# Fitting a nanobody to a charged helical face of SdhE

A binder at this site on SdhE, the FAD assembly factor of Gammaproteobacteria, faces a problem of mixed chemistry. A tryptophan lies among arginines and acidic residues, beside loops with accessible backbone groups. Covering such a surface displaces water, so the binder must offer new partners to the polar groups it buries while also fitting the nonpolar ones.

Target sequence: MMASELRWRCRRGMRELDILLEDYLNQHYECASVEEQRAFKKLLALTDPQLYGYLLGKQVPAEKPLQRVVNRIIKAEKTLQ

Starting nanobody (VHH): QVQLQESGGGLVQSGGSLRLSCAASRNSLRIHGVGWYRQAPGNQRELVASINKNGITMYVDSVKGRFTISRDIAENTVYLQMNSLNPEDTAVYYCKGLFIAGNTLVDYWGKGTQVTVSS

The predicted pose of the binder on its target:
Amino acid sequence: MMASELRWRCRRGMRELDILLEDYLNQHYECASVEEQRAFKKLLALTDPQLYGYLLGKQVPAEKPLQRVVNRIIKAEKTLQ
Amino acid sequence: QVQLQESGGGLVQSGGSLRLSCAASRNSLRIHGVGWYRQAPGNQRELVASINKNGITMYVDSVKGRFTISRDIAENTVYLQMNSLNPEDTAVYYCKGLFIAGNTLVDYWGKGTQVTVSS
């Protein structure tokens, strides 16, 4: 999948959500395992309400690989603060 | 099932302009976003411009300042205005729609429209 297409799928039009997704893409995606990369692509296939719930809200994904990548995205944002 | 139909391709001289249209069928799924891709012979299909439902646009560097993507929500149509065309812009142009289906986004491709830029 082309880097430009991944970046297009990261841009949801909500500033906080876009920052989280794009920071992960820029800083962590290329060094992540194949399994984590697949989970991130699955995460990007979700709708904006689902992403908002998992990344900015209090909802936890049912699938463990999605839970792990969500946690990595959130922890990466905390590290940059 | 969603169908996408591109139009507006053709032959144009270097420096010229074309406007591509991508019309979605009326049925039912809400659009998350539309991207224009192009594929020259021997190359991979590449994204050149996109517009999401919130109006956020993205362009690759090779087309910035020359191409403008826009959307007519009432007509369910996305346009690609291509100005200052050069022979390197010669390709088949495809639209891809990202549509909302329940909790996921699903992809639909158009059939493509040929753009040929002569020197």
């Amino acid at each position: 999948m082309m880097a430009s297409e991944l970046r297009w799928r990261c841009r949801r039009g909500m500033r906080e959500l876009d920052i989280l997704l794009e920071d992960y893409l820029n800083q962590h995606y290329e060094c992540a395992s194949v399994e984590e990369q697949r989970a991130f692509k699955k995460l990007l296939a979700l709708t904006d309400p689902q992403l908002y719930g998992y990344l900015l809200g209090k909802q936890v994904p049912a699938e463990k690989p999605l839970q792990r990548v969500v946690n990595r995205i959130i922890k990466a944002e905390k590290t940059l603060q | 099932q969603v169908q996408l139909q591109e139009s507006g391709g053709g032959l144009v001289q270097s420096g010229g302009s074309l406007r591509l249209s991508c019309a979605a069928s009326r049925n039912s799924l809400r659009i998350h976003g539309v991207g224009w891709y192009r594929q020259a012979p021997g190359n991979q299909r590449e994204l050149v411009a996109s517009i999401n439902k919130n109006g956020i646009t993205m362009y690759v560097d090779s087309v910035k300042g020359r191409f403008t993507i826009s959307r007519d929500i009432a007509e369910n149509t996305v346009y690609l205005q291509m100005n200052s065309l050069n022979p390197e812009d010669t390709a088949v142009y495809y639209c891809k729609g990202l549509f909302i289906a329940g909790n996921t986004l699903v992809d639909y491709w158009g059939k493509g429209t040929q753009v040929t830029v002569s020197s």

All structures and binding outcomes described here are computed, and none is measured. Numbering runs sequentially along each chain and follows no antibody scheme. Residues of SdhE are always marked as the target's, and all others belong to the binder.

In the starting design, framework residues Tyr37 and Leu47, CDR2 residues Ser50, Asn52 and Met58, and CDR3 residue Leu98 surround target Trp8. Further along, CDR3 runs beside target Ala45 and Thr47. Each variant is made from and compared with the parent, meaning the best design so far.

## 1. Ile56Phe and Leu105Lys

The Ile56Phe, Leu105Lys variant shows far poorer predicted binding. In the parent, Ile56 of CDR2 only grazes target Gly13, while Leu105 of CDR3 rests against target Ala45 and Thr47 and shares a backbone hydrogen bond with the former. The variant has no reliable pose. Burying a charge at position 105 may be costly, but the swaps cannot be judged separately.

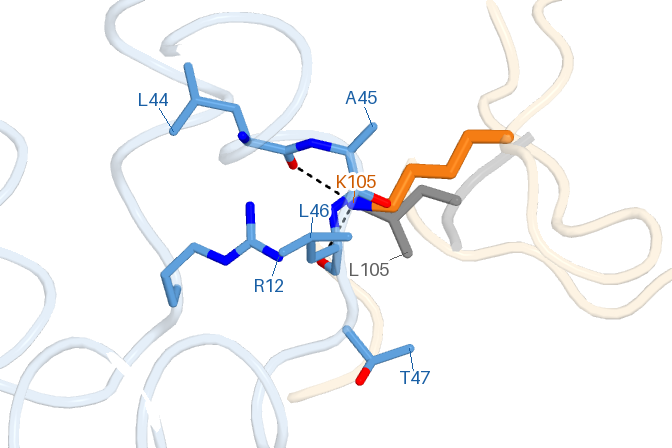
Leu105Lys, with the old side chain in gray, the new one in orange, and target Arg12 and Leu44 to Thr47 in blue. Only one of the repeated predictions is pictured each time, with dashes for its possible hydrogen bonds; some don't hold up in repeat predictions, and the text doesn't count them.

## 2. His32Tyr and Leu98Ile

With His32Tyr and Leu98Ile, predicted engagement with the target remains about steady. In CDR1, His32 lies against target Arg12, whereas the tyrosine contacts and hydrogen-bonds to target Asp48. Ile98 keeps the leucine's contact with target Trp8 but loses target Arg9. Asn52 and Asn54 give up their hydrogen bonds, while Ser50 gains one to target Trp8. Gains and losses plausibly cancel, and the parent is retained.

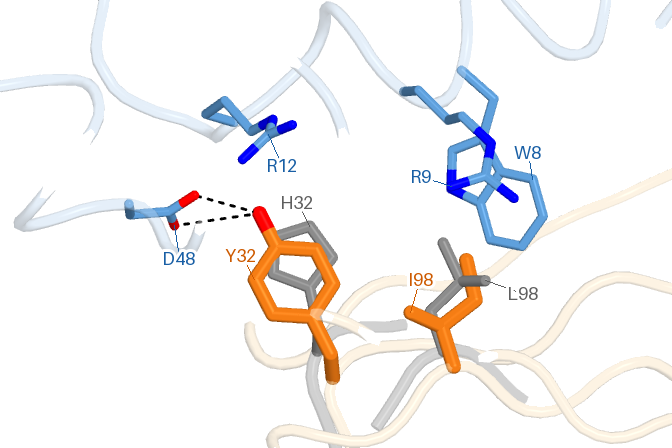
His32Tyr and Leu98Ile with target Trp8, Arg9, Arg12 and Asp48.

## 3. Gly102Pro

The Gly102Pro form of the binder is predicted to grip the target less tightly. Either residue at this CDR3 position merely brushes target Thr47, but neighboring Asn103 loses its backbone hydrogen bond to that threonine, and Asn52 loses its bonds to target Trp8 and Arg11. Proline restricts the backbone and may reshape the loop, at a cost that new contacts from Lys96 and Thr104 do not repay.

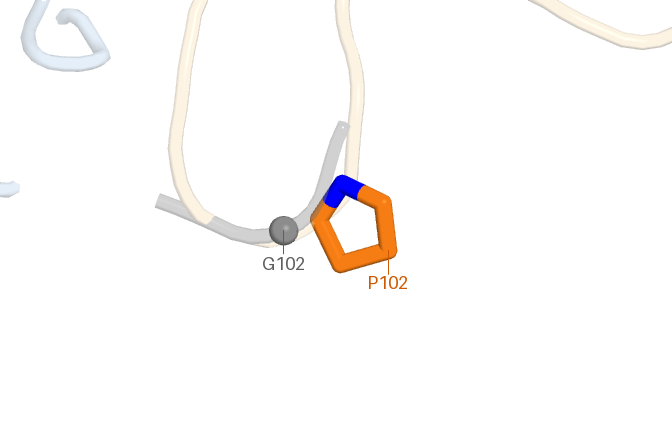
Gly102Pro, with no target residue near enough to be drawn.

## 4. Ile100Pro

The swap Ile100Pro is made, and the computed outcome for binding is a decline. This CDR3 position has only marginal contact with target Thr47 before and after. Elsewhere, Lys96 comes to lie against target Trp8, and Asn52 loses its hydrogen bond to that ring. The effect appears indirect, perhaps transmitted through the shape of the loop.

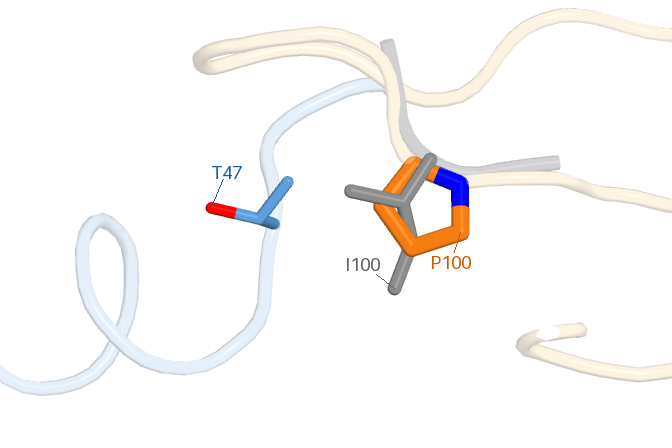
Ile100Pro beside target Thr47.

## 5. Leu105Gln

Placed in the parent, Leu105Gln seems highly unfavorable to predicted binding. The leucine sits against target Ala45 and Thr47, and with glutamine the binder can no longer be placed with confidence. Because this swap stands alone, it implicates position 105 directly. Glutamine could make the same backbone hydrogen bond, so its polar, flexible side chain is the likelier fault.

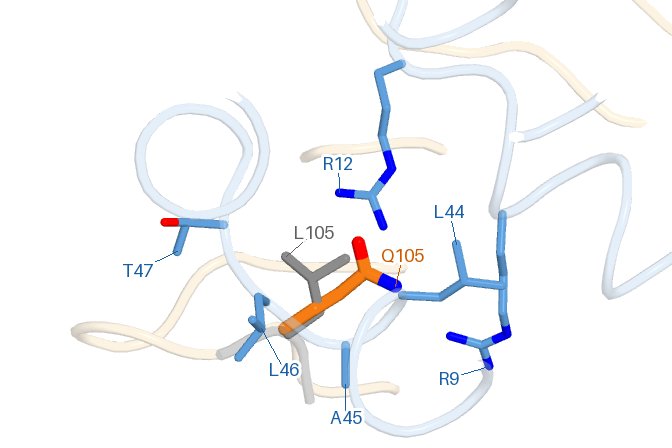
Leu105Gln with target Arg9, Arg12 and Leu44 to Thr47.

## 6. Lys53His and Leu105Tyr

With Lys53His and Leu105Tyr, the binder's modelled hold on the target is looser. In CDR2, the salt bridge from Lys53 to target Asp48 becomes a hydrogen bond from histidine. Tyr105 contacts target Arg9, Leu44 and Ala45, and bonds to the backbone of target Leu44 in place of target Ala45. Asn103 loses its contacts with target Thr47 and Gln50. The larger ring may displace CDR3 despite gains elsewhere, although either swap could contribute.

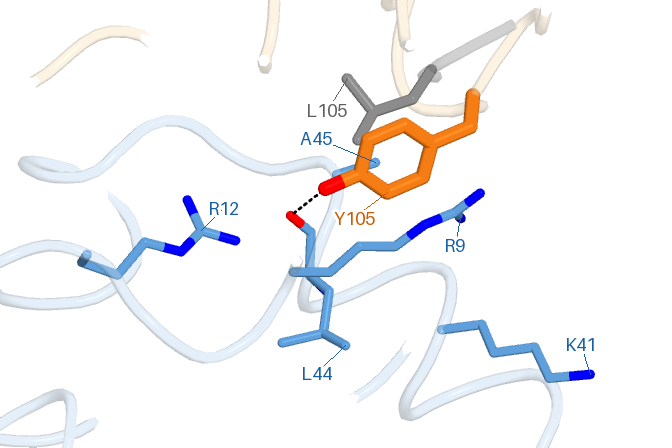
Leu105Tyr, with the old binder laid onto the new pose, beside target Arg9, Arg12, Lys41, Leu44 and Ala45.

## 7. Asp107Ile

The Asp107Ile variant shows much poorer computed binding. Asp107 of CDR3 forms a salt bridge with target Arg9, although it also lies near the like charge of target Glu5. Isoleucine removes both attraction and repulsion and puts a branched hydrocarbon among charged groups. No dependable complex emerges to show which change matters.

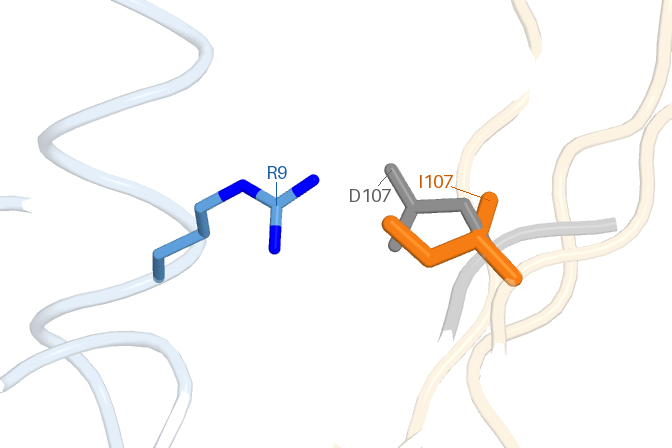
Asp107Ile near target Arg9, with the variant laid onto the parent's pose.

## 8. Asn103Arg and Leu105Phe

With Asn103Arg and Leu105Phe, predicted engagement fades sharply. In the parent, Asn103 leans on target Gln50 and pairs its backbone with that of target Thr47, as Leu105 does with target Ala45. The variant's placement is uncertain. Larger side chains may prevent the close approach that backbone pairing needs, but neither swap is isolated.

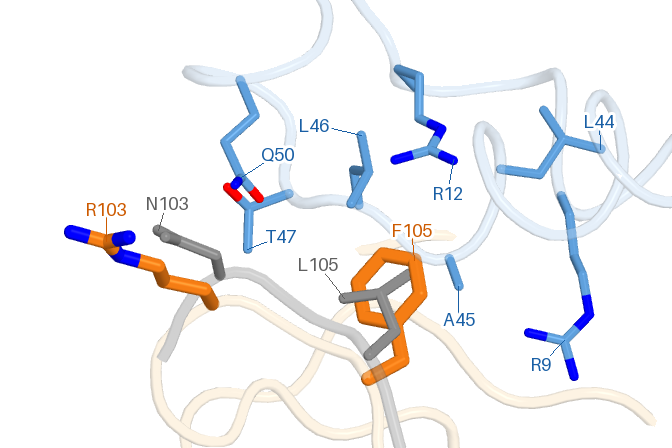
Asn103Arg and Leu105Phe with target Arg9, Arg12, Leu44 to Thr47, and Gln50.

## 9. His32Lys and Asn103Tyr

The His32Lys, Asn103Tyr form is expected to grip the target far less tightly. Lysine brings a positive charge to a position that rests on target Arg12, and tyrosine adds bulk where Asn103 meets target Thr47 and Gln50. Repulsion and crowding are both plausible, and there is no trustworthy pose to distinguish them.

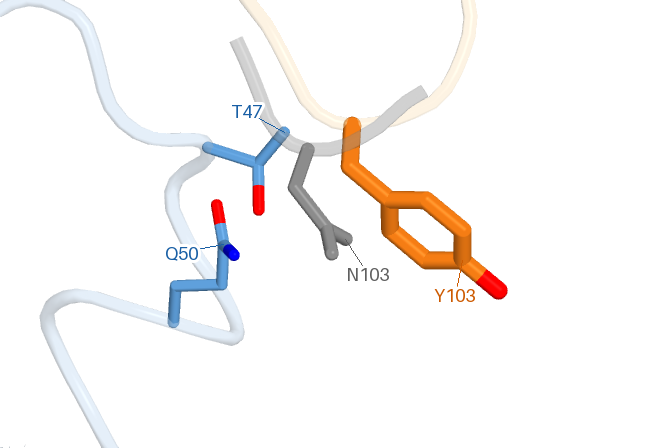
Asn103Tyr beside target Thr47 and Gln50.

## 10. Asn52Arg

The binder receives Asn52Arg, and the predicted outcome is a steep decline in binding. Asn52 hydrogen-bonds to target Trp8 and to the backbone of target Arg11, whereas the variant finds no convincing placement. A short, neutral amide probably suits this spot better than a long cation approaching an arginine-rich stretch of the target.

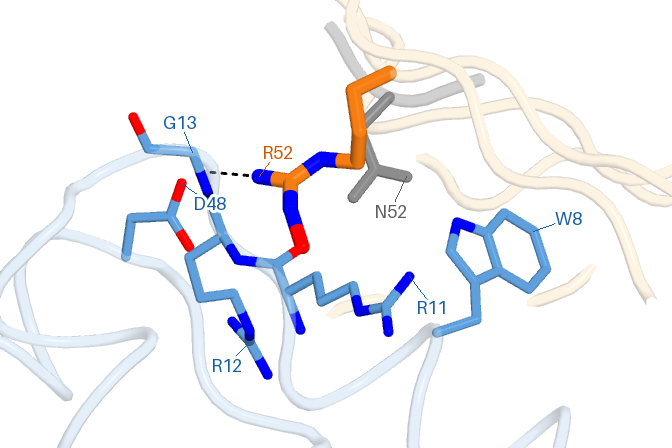
Asn52Arg with target Trp8, Arg11, Arg12, Gly13 and Asp48.

## 11. Leu98Phe and Leu105Lys

Together, Leu98Phe and Leu105Lys seem strongly unfavorable to modelled binding. The parent's Leu98 lies against target Trp8 and Arg9, and its Leu105 against target Ala45 and Thr47. The new contacts cannot be assigned reliably. The result resembles that of the first variant, which also carries Lys105, so the phenylalanine's own effect remains unknown.

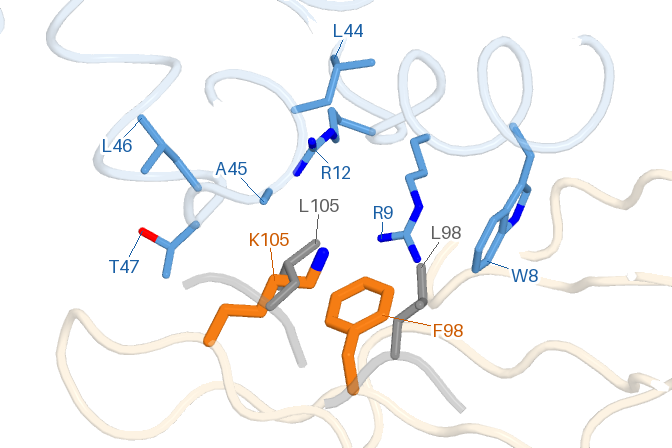
Leu98Phe and Leu105Lys with target Trp8, Arg9, Arg12 and Leu44 to Thr47.

## 12. Ile56Leu

With Ile56Leu, the binder's predicted hold is tighter. Where isoleucine only skims target Gly13, leucine settles against target Arg11. Moving the branch point one carbon outward may let the side chain meet the arginine's nonpolar stem, apparently outweighing the loss of Asn54's hydrogen bond to the backbone of target Arg12. This variant becomes the parent.

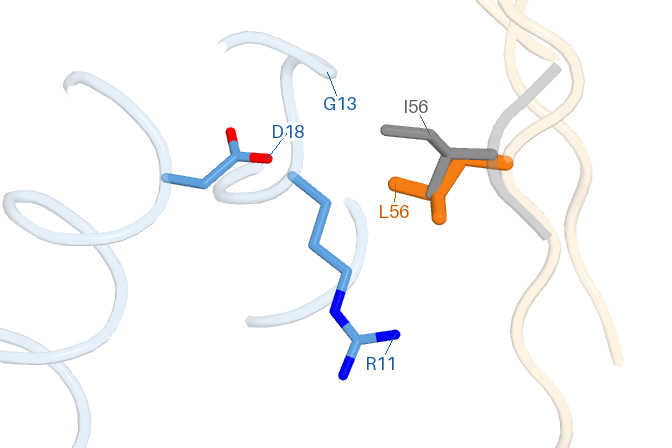
Ile56Leu with target Arg11, Gly13 and Asp18.

## 13. Ser50Trp and Thr104Asp

The Ser50Trp, Thr104Asp variant shows far poorer predicted binding than the new parent. Ser50 sits directly against target Trp8, while Thr104 of CDR3 lightly touches target Ala45, Leu46 and Thr47. With no reliable pose, it is unclear whether the new tryptophan crowds the target's ring, the aspartate lacks a partner, or both.

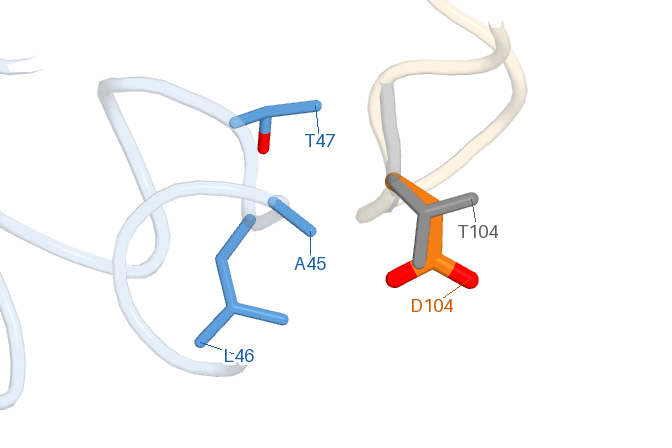
Thr104Asp beside target Ala45, Leu46 and Thr47.

## 14. Leu56Ile and Leu105Tyr

With Leu56Ile and Leu105Tyr, computed engagement fades greatly. In the parent, Leu56 contacts target Arg11 and Leu105 keeps its backbone bond to target Ala45, but the variant has no well-defined pose. Because Leu56Ile undoes the accepted swap, this is simply the starting design with Tyr105, which suggests that the tyrosine is itself a liability.

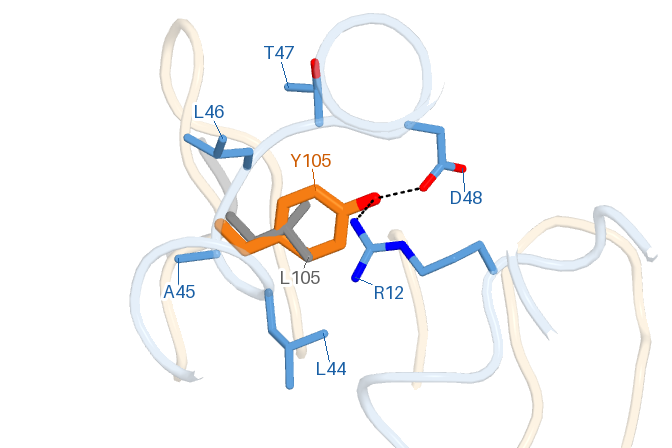
Leu105Tyr with target Arg12 and Leu44 to Asp48.

## 15. Asp107Asn

The Asp107Asn form is predicted to grip much less tightly. Asparagine roughly preserves the aspartate's shape but lacks the charge that pairs with target Arg9, and no credible complex results. Loss of the salt bridge is a possible cause, although the swap cannot separate this from a poor fit of the incoming amide.

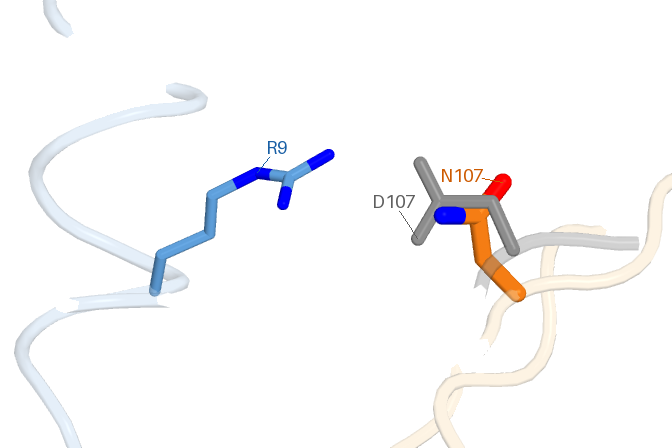
Asp107Asn beside target Arg9.

## 16. Gly33Ser and Asn54Gly

Gly33Ser and Asn54Gly are introduced, and the computed outcome is essentially no change in binding. In CDR1, serine rests on target Trp8, which glycine scarcely reaches. In CDR2, glycine gives up Asn54's faint contact with target Arg12 and Gly13. His32 gains a hydrogen bond to target Asp48 and Lys96 meets target Trp8, while Met58 leaves target Ser4. These shifts seem to balance, and neither swap is kept.

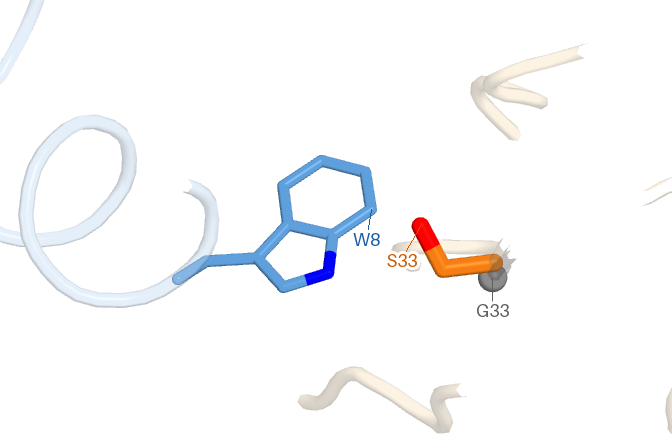
Gly33Ser beside target Trp8.

## 17. Asp107Ala

Placed in the parent, Asp107Ala seems largely inconsequential for predicted binding. Alanine makes no lasting target contact, so the salt bridge to target Arg9 disappears along with the repulsion from target Glu5. The bridge is therefore dispensable in the model, and its loss alone cannot account for the isoleucine and asparagine results. The contacts do not explain the difference. The parent retains Asp107.

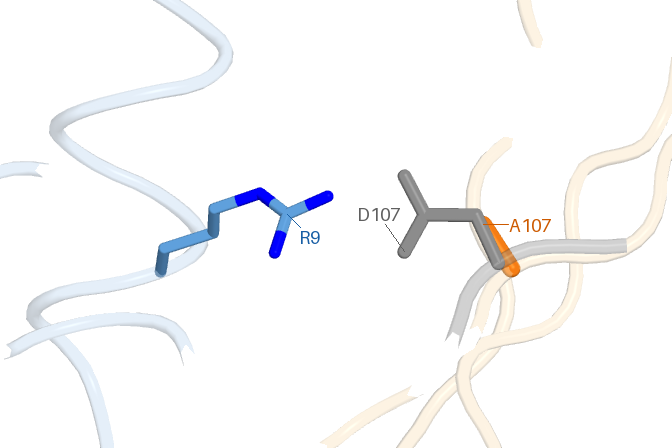
Asp107Ala beside target Arg9.

## 18. Leu105Glu

With Leu105Glu, the binder's expected hold is far looser. The parent pairs its backbone here with target Ala45, while the variant cannot be positioned reliably. Although target Arg9 and Arg12 are nearby, a negative charge fails as neutral glutamine does, which points to a preference for a nonpolar side chain.

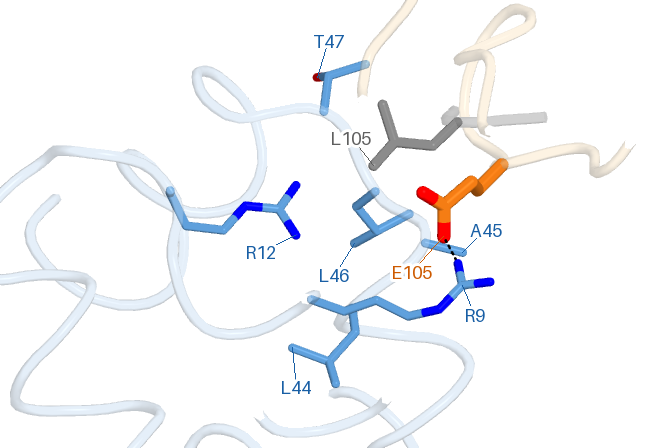
Leu105Glu with target Arg9, Arg12 and Leu44 to Thr47.

## 19. Lys53Ser and Thr57Phe

The Lys53Ser, Thr57Phe variant shows better predicted binding. Serine forfeits the salt bridge to target Asp48 and makes no stable contact, while position 57, also in CDR2, only grazes target Arg11 before and after. Asn54 regains its hydrogen bond to the backbone of target Arg12, and Met58 withdraws from target Ser4 and Arg7. CDR2 may settle differently, but the contacts do not clearly explain the gain, and neither swap can be credited alone. Both are carried forward.

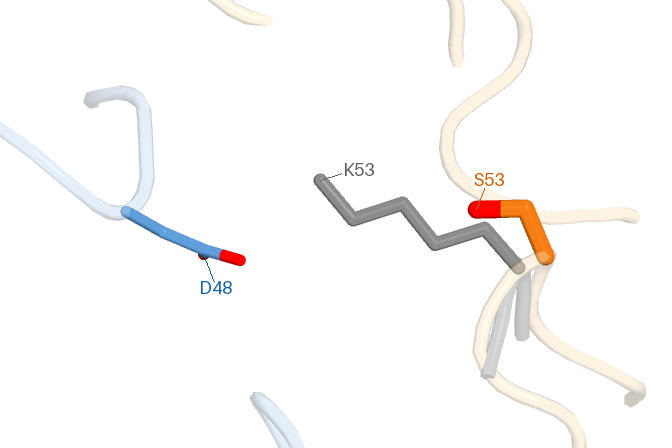
Lys53Ser beside target Asp48.

## What the target favors

The best design overall carries Lys53Ser, Ile56Leu and Thr57Phe, all in CDR2. Its predicted binding is far better than that of the starting design, and its interface is modelled with moderate confidence.

Final sequence: QVQLQESGGGLVQSGGSLRLSCAASRNSLRIHGVGWYRQAPGNQRELVASINSNGLFMYVDSVKGRFTISRDIAENTVYLQMNSLNPEDTAVYYCKGLFIAGNTLVDYWGKGTQVTVSS

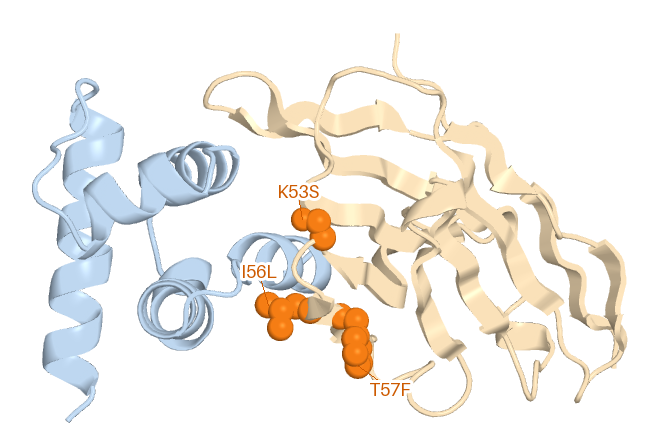
The whole final complex, with the target in pale blue, the binder in pale orange, and side chains that differ from the start as orange spheres.

The predictions favor a binder that encloses target Trp8 with the largely nonpolar side chains of Tyr37, Leu47, Met58 and Leu98, together with the small Ser50. Short amides supply hydrogen bonds, from Asn52 to target Trp8 and the backbone of target Arg11, and from Asn54 to the backbone of target Arg12. Tyr37 and Lys96 provide polar partners for target Glu5. At position 56, leucine is preferred to isoleucine, apparently because it reaches target Arg11.

Along CDR3, the predictions favor backbone pairing of Asn103 with target Thr47 and of Leu105 with target Ala45. Every variant that replaces Leu105 fares worse, whether the replacement is polar, charged or aromatic, although several also carry another swap. Salt bridges are a less dependable guide: the one from position 53 is absent from the best design, and position 107 accepts aspartate or alanine.

The computed results argue against proline at positions 100 and 102, arginine at 52, and isoleucine or asparagine at 107. Bulky residues at 50 and 103 are also suspect, though only on the evidence of paired swaps. Overall, the models favor close nonpolar packing around the target's tryptophan, compact hydrogen-bonding groups beside its arginines, and a CDR3 that can lie along its backbone.